A nanobody against a Lysobacter DUF3297 family protein

An arginine on a loop, beside a patch of hydrophobic strand residues, was the most distinctive feature of the site on this target, a DUF3297 family protein from an unclassified Lysobacter. The structures and binding outcomes described here were all predictions, with no measurements behind them.

Target sequence: MTDAMPDRLSNDPRSKFYDEALLDRGIGVRFNGEDRTNIEEYCVSEGWVRVQVGRALDRRGQPMTMKIKGVVEPYLRAPEAE

Starting nanobody: QVQLVETGGGLVQPGGSLRLSCTASGFTKSFLFATWYRQAPGKQRELVAVILLLGDGTNYTDSVRGRFTISRDNTKNMVYLQMNSLKPEDTAVYYCNVDNSDSWGQGTQVTVSS

Modelled complex:
């Protein structure tokens, strides 16, 4: 269930979809039924994830990314016991 | 554990062409993208090209754009790198990878020399 997760979330601090507090809580993204750990941004309603590809940087010094269409299911990870 | 095997390297003259192949085996899940990297002696491994394994999409580092073409054959789990108009600075060991994995093959040597 994704009721607590926003439709779109980015880990890029320059994005308007960046939410540091939510990212610090620990999130997971299931894409096409598989958990993925290399997701930079997702959008559930549009059905895509953005992944960083290698360590390549574009002309502005930004990492190279690519968008991939599919079924996106973000979730909050269980908190660690204290 | 994914196993990656690169083939197709060799010695060519400047302006020549080579086609590299990458075979992936031992995987148990779908991969999102495949990449080619290269590493020249004394240098860090650098990205050359990427292709989406789901949907359509490719990208290239600027130094190879227009000369190299990445492609795939879904029926054989093969990824290719067609290298045209080769230059001495393309000399390197070429590696393929999937989904930014930590698994690496032995690579294939490409040497461009007159």
């Amino acid at each position: 269930m994704t009721d607590a997760m926003p439709d779109r979330l980015s880990n890029d601090p320059r994005s308007k979809f960046y939410d540091e507090a939510l990212l610090d809580r620990g999130i997971g993204v299931r894409f096409n039924g598989e958990d993925r750990t290399n997701i930079e941004e997702y959008c559930v309603s549009e059905g895509w994830v953005r992944v960083q590809v290698g360590r390549a940087l574009d002309r502005r010094g930004q990492p190279m990314t690519m968008k991939i269409k599919g079924v996106v299911e973000p979730y909050l990870r269980a908190p660690e016991a204290e | 554990q994914v196993q990656l095997v690169e083939t197709g390297g060799g010695l060519v003259q400047p302006g020549g062409s080579l086609r590299l192949s990458c075979t992936a085996s031992g995987f148990t899940k779908s991969f999102l993208f495949a990449t080619w990297y290269r590493q020249a002696p004394g240098k860090q491994r650098e990205l050359v090209a990427v292709i989406l394994l789901l949907g359509d999409g490719t990208n290239y580092t600027d130094s190879v754009r227009g000369r190299f073409t990445i492609s795939r054959d879904n029926t054989k789990n093969m990824v290719y790198l067609q290298m045209n108009s080769l230059k001495p600075e393309d000399t390197a060991v070429y590696y393929c990878n999937v989904d930014n994995s930590d698994s690496w093959g032995q690579g294939t040597q490409v040497t461009v020399s007159s």

Residues were numbered sequentially along each chain, without an antibody numbering scheme. The arginine, target R36, formed a salt bridge with binder D99 and a hydrogen bond with the backbone of binder S30. Binder L32, F33, V50 and L52 covered the patch formed by target F31, V51, V53, M66 and I68. Each variant was made from the best design so far, called the baseline, and compared with it.

1. K29Q changed a CDR1 lysine that lay against target E34, close to the like charge of target R36. Predicted affinity was essentially unchanged, and the baseline stood. The glutamine only grazed target E34, D35 and R36, so any relief from repulsion may have been offset by looser contact.

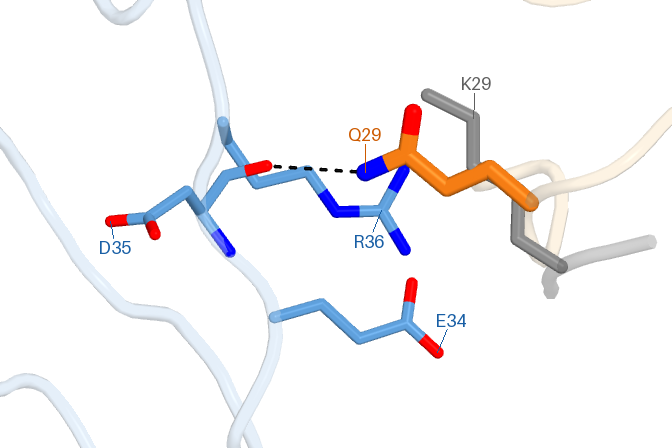
K29Q beside target E34, D35 and R36, with the old side chain in gray, the new one in orange and target residues in blue. The close-ups each come from a single predicted structure, whose polar contacts are dashed; the text goes by what most predictions agree on, which may be fewer bonds.

2. L32E and D99Q altered the CDR1 leucine resting on target F31, R36 and I68 and the CDR3 aspartate paired with R36. The combination was computed to be unfavorable and was dropped. E32 took over the salt bridge, Q99 made no lasting contact, and the pose shifted, breaking the hydrogen bond from binder S30. Moving the charge probably did not repay the lost hydrophobic packing.

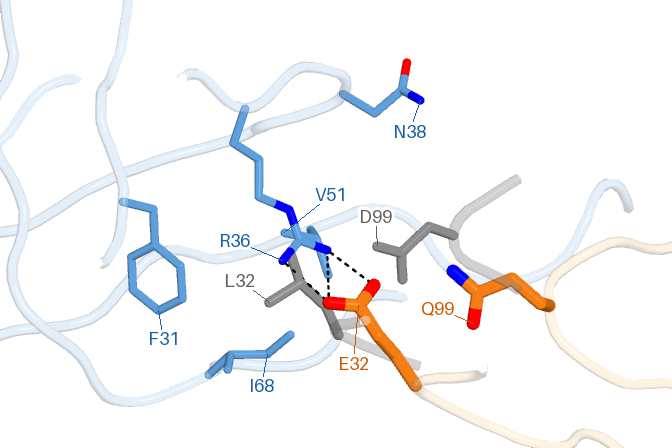
L32E and D99Q with target F31, R36, V51 and I68.

3. T35V replaced a CDR1 threonine that brushed target V53, while L52M replaced a CDR2 leucine seated on target M66 and I68. Predicted affinity fell, and neither mutation was kept. Both new residues retained the old partners, so the contacts left the decline unexplained.

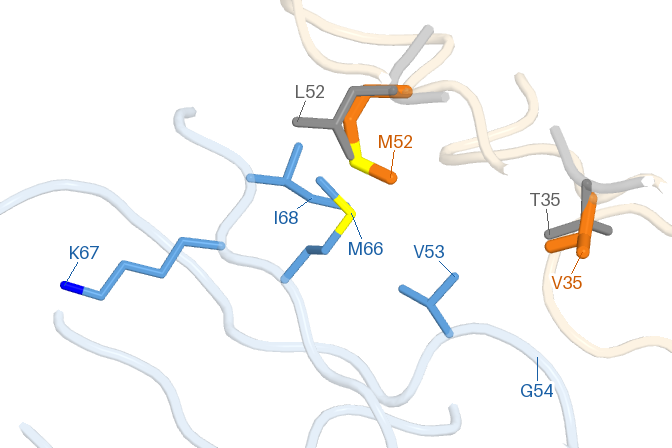
L52M and T35V near target V53, M66 and I68.

4. G57R put a long, positive side chain on a CDR2 glycine at the edge of target M66. The mutation was computed to be unfavorable, so glycine stayed. The arginine merely skimmed target M66 and K67, and may have brought its charge near the lysine with little packing in return.

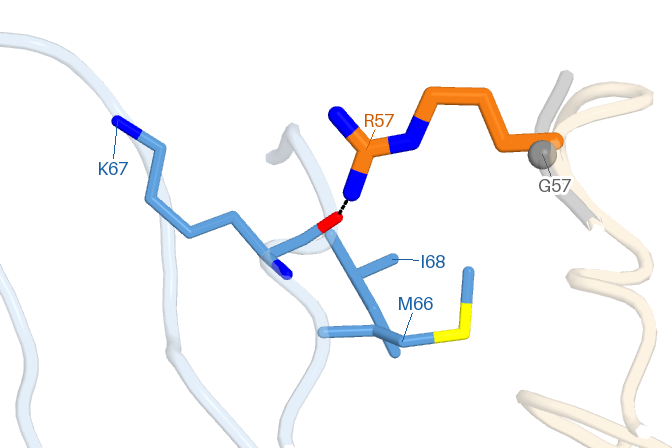
G57R alongside target M66, K67 and I68.

5. L52Y exchanged the leucine on target M66 and I68 for an aromatic residue. Predicted affinity fell sharply, and the baseline remained. No reliable pose emerged, so new contacts could not be assigned. The rigid, bulky ring may not have fitted the space that leucine occupied.

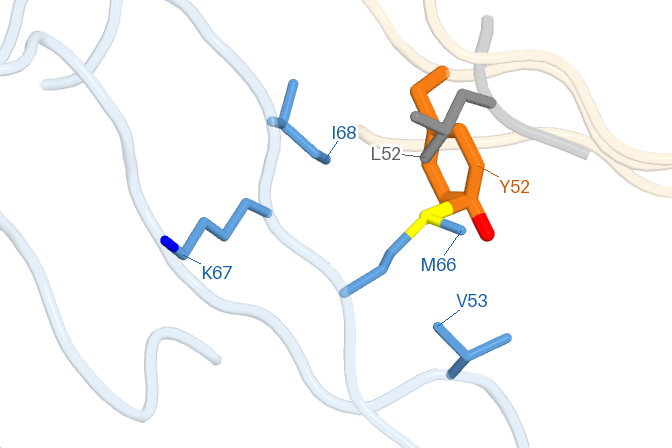
L52Y with target V53, M66, K67 and I68.

6. L32M placed a more flexible hydrophobic residue where leucine touched target F31, R36 and I68. The change was computed to be about neutral and was not adopted. Methionine held R36 and I68 but lost F31, suggesting some tolerance for different nonpolar shapes here.

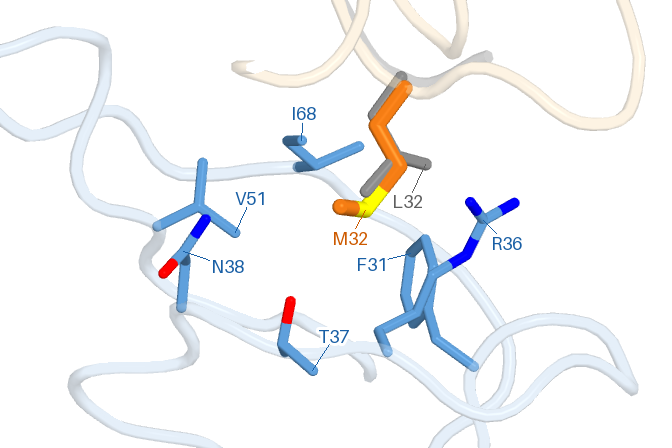
L32M among target F31, R36, V51 and I68.

7. F33L removed the CDR1 ring that lay on target V51 and V53. Predicted affinity held roughly level, leaving the baseline as it was. Leucine made only glancing contact with target V51 and Q52, and the contacts did not explain why the lost packing cost so little.

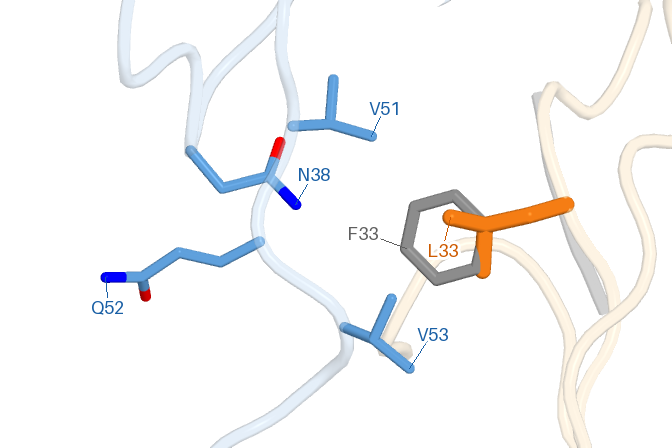
F33L beside target V51, Q52 and V53.

8. K29Q, L54V and N100D involved all three CDRs. K29 had lain against target E34, L54 had grazed target F31, N32 and I68, and N100 had hydrogen-bonded to the backbone of target Q52 and G54. Predicted affinity rose, and this variant became the baseline. V54 settled on target I68, D100 kept the bond to target G54, and binder framework residue Y37 came to rest on that glycine. Q29 made only faint contact and had been neutral alone, so the gain probably came from the other mutations, whose shares could not be separated.

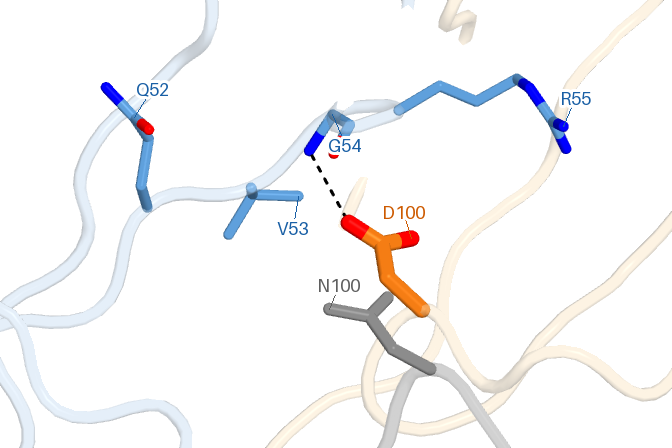
N100D next to target Q52, V53, G54 and R55.

9. F31Y, V54K and D100F changed a binder phenylalanine that brushed target R36, the valine on target I68, and the aspartate bonded to target G54. The set was computed to be strongly unfavorable and was discarded. Y31 and K54 found no stable partners. F100 spread over target N38, Q52, V53 and G54, while binder Y37 lost its packing. The ring's contacts apparently could not make up for the lost hydrogen bond and valine contact, though no mutation could be blamed alone.

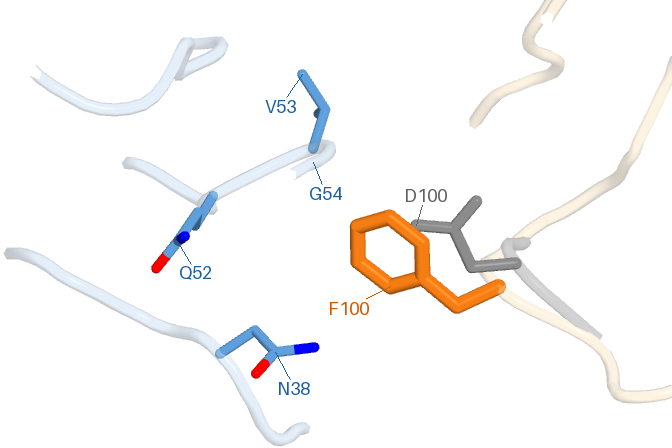
D100F with target N38, Q52, V53 and G54, the old binder overlaid on the new pose.

10. F31L shrank the CDR1 phenylalanine that lightly touched target R36. This single mutation was computed to be favorable and entered the baseline. The leucine had no persistent target contact, so the interface gave no direct explanation; an effect on the shape of CDR1 was one possibility.

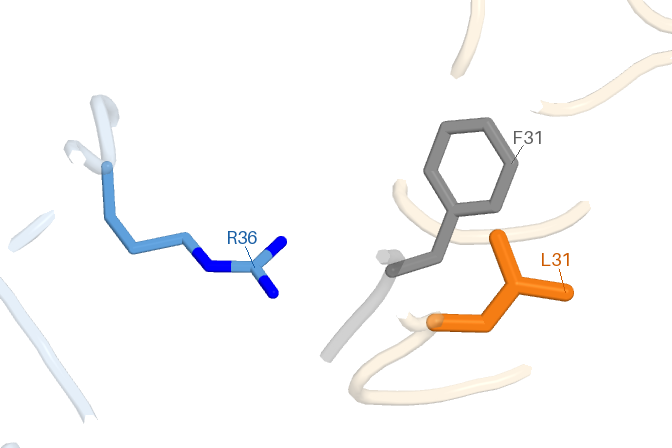
F31L in the vicinity of target R36.

11. V54K, D100N and S101N replaced the valine on target I68, the aspartate bonded to target G54, and a CDR3 serine with no regular partner. Predicted affinity fell, and none was carried forward. N100 bonded to the backbone of target Q52 and G54, while K54 and N101 made no lasting contact. Lost packing on I68, or the loss of negative charge near target R55, could have been responsible.

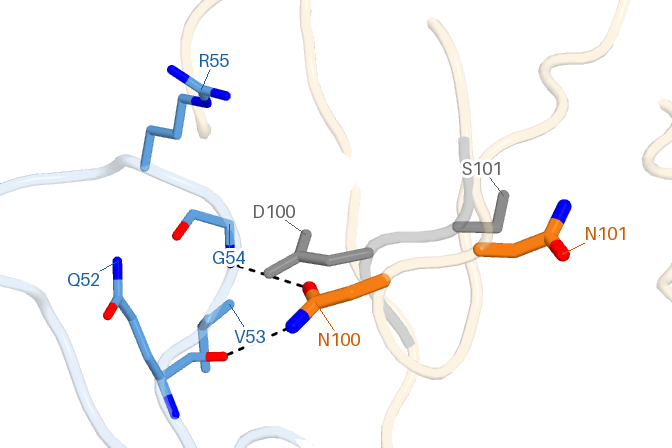
D100N and S101N near target Q52, G54 and R55.

12. N59Y enlarged a CDR2 residue lying on target M64, and S101G removed the unengaged serine side chain. A rise in predicted affinity made this variant the baseline. Y59 stayed on M64, the backbones of binder G101 and D100 hydrogen-bonded to target R55, and binder Y37 bonded to the backbone of target G54, although binder L47 left target V53 and M64. Glycine may have let CDR3 fit the target loop, and aromatic rings generally pair well with methionine, but neither mutation was tested alone.

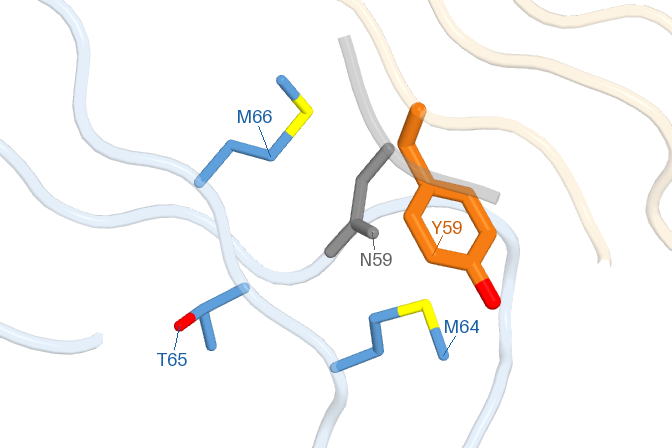
N59Y beside target M64, T65 and M66.

13. S30N and Y59E were made together. In this baseline, S30 hydrogen-bonded to target E34 and R36 through its backbone and to E34 through its hydroxyl, while Y59 covered target M64. The pair was computed to be unfavorable and was set aside. N30 kept only the backbone bonds, E59 moved to target M66, and binder R65 came near the like charge of target R59. Any of these changes could have contributed.

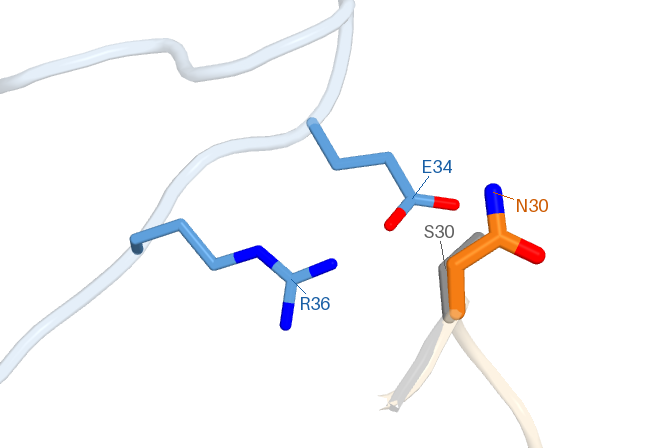
S30N with target E34 and R36.

14. G57D added a negative side chain to the glycine bordering target M66. Predicted affinity scarcely moved, and glycine was retained. The aspartate brushed target M66 and K67, and binder Y37 lost its hydrogen bond to target G54. Set beside G57R, this suggested that the neighborhood of K67 tolerated an acid better than a base, although the baselines differed.

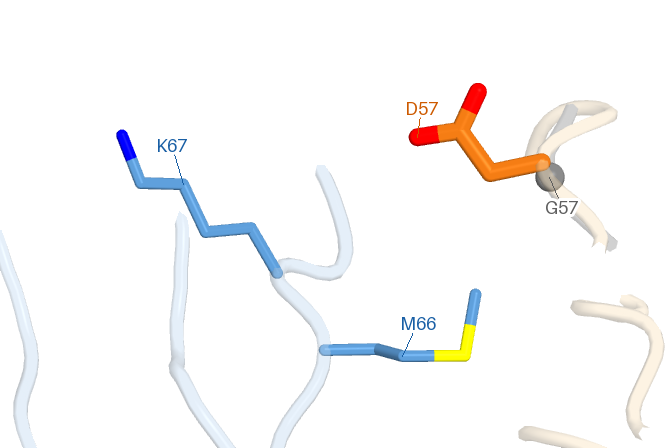
G57D alongside target M66 and K67.

15. L32M, D100T and D102F replaced the leucine on target F31, R36 and I68, the aspartate bonded to target G54 and R55, and an aspartate that by now formed a salt bridge with R55. Predicted affinity fell steeply, and the baseline stood. M32 kept the leucine's partners, but T100 lay against target N38, F102 had no stable contact, and binder Y37 and L47 left G54. Since L32M had been neutral alone, the CDR3 mutations were the likelier cause.

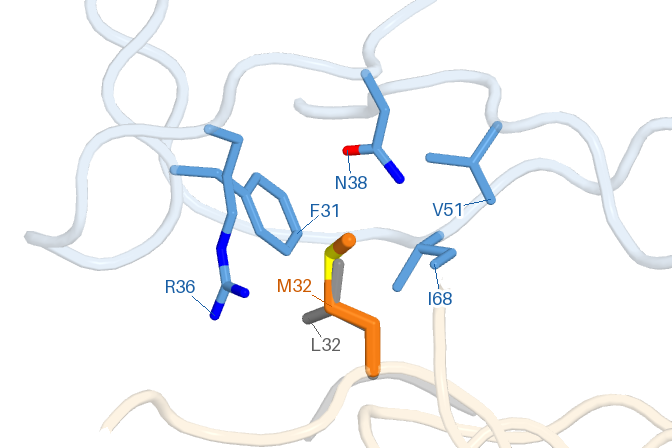
L32M with target F31, R36, N38 and I68.

16. Q29L, Y59W and D100E changed a glutamine that now bonded to the backbone of target D35 and rested on R36, the tyrosine on target M64, and the aspartate holding target G54 and R55. The variant was computed to be highly unfavorable and was not kept. L29 lay against target E34 and R36, and W59 remained on M64. E100, however, lost steady contact, and binder Y37 traded G54 for the backbone of R55. Glutamate preserved the charge, so its extra length may have mattered, though the other mutations could have shared the cost.

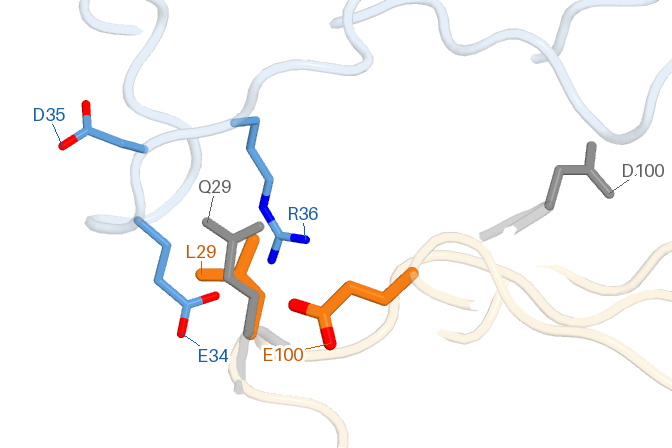
D100E and Q29L with target E34, D35 and R36, the old binder overlaid on the new pose.

The best design overall was variant 12, which carried K29Q, F31L, L54V, N59Y, N100D and S101G. Its predicted affinity was far above that of the starting nanobody, and its interface was modelled with confidence.

Final nanobody: QVQLVETGGGLVQPGGSLRLSCTASGFTQSLLFATWYRQAPGKQRELVAVILLVGDGTYYTDSVRGRFTISRDNTKNMVYLQMNSLKPEDTAVYYCNVDDGDSWGQGTQVTVSS

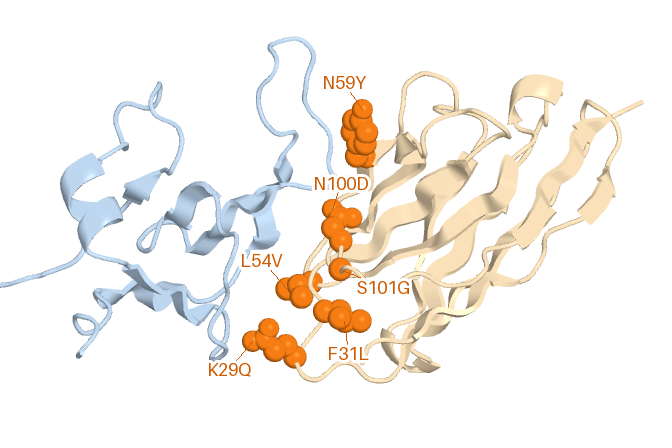
The whole final complex, with the target in pale blue, the binder in pale orange and side chains that differ from the start as orange spheres.

For this target, the predictions favored a hydrophobic center flanked by polar contacts. Binder L32, F33, V50, L52 and V54 covered the nonpolar patch, with Y59 on target M64. Methionine at binder position 32 and leucine at 33 were tolerated, whereas 52 preferred leucine to methionine and especially to tyrosine. Leucine also did better than phenylalanine at binder position 31, without a steady contact.

On one flank, the favored design met target R36 with binder D99 and target E34 with binder S30. On the other, it held target G54 and R55 with binder Y37, a short acid at 100, glycine at 101 and aspartate at 102. The predictions disfavored arginine at binder position 57 and, on the evidence of combined mutations only, burying a charge at 32, placing lysine at 54 or replacing the CDR3 aspartates.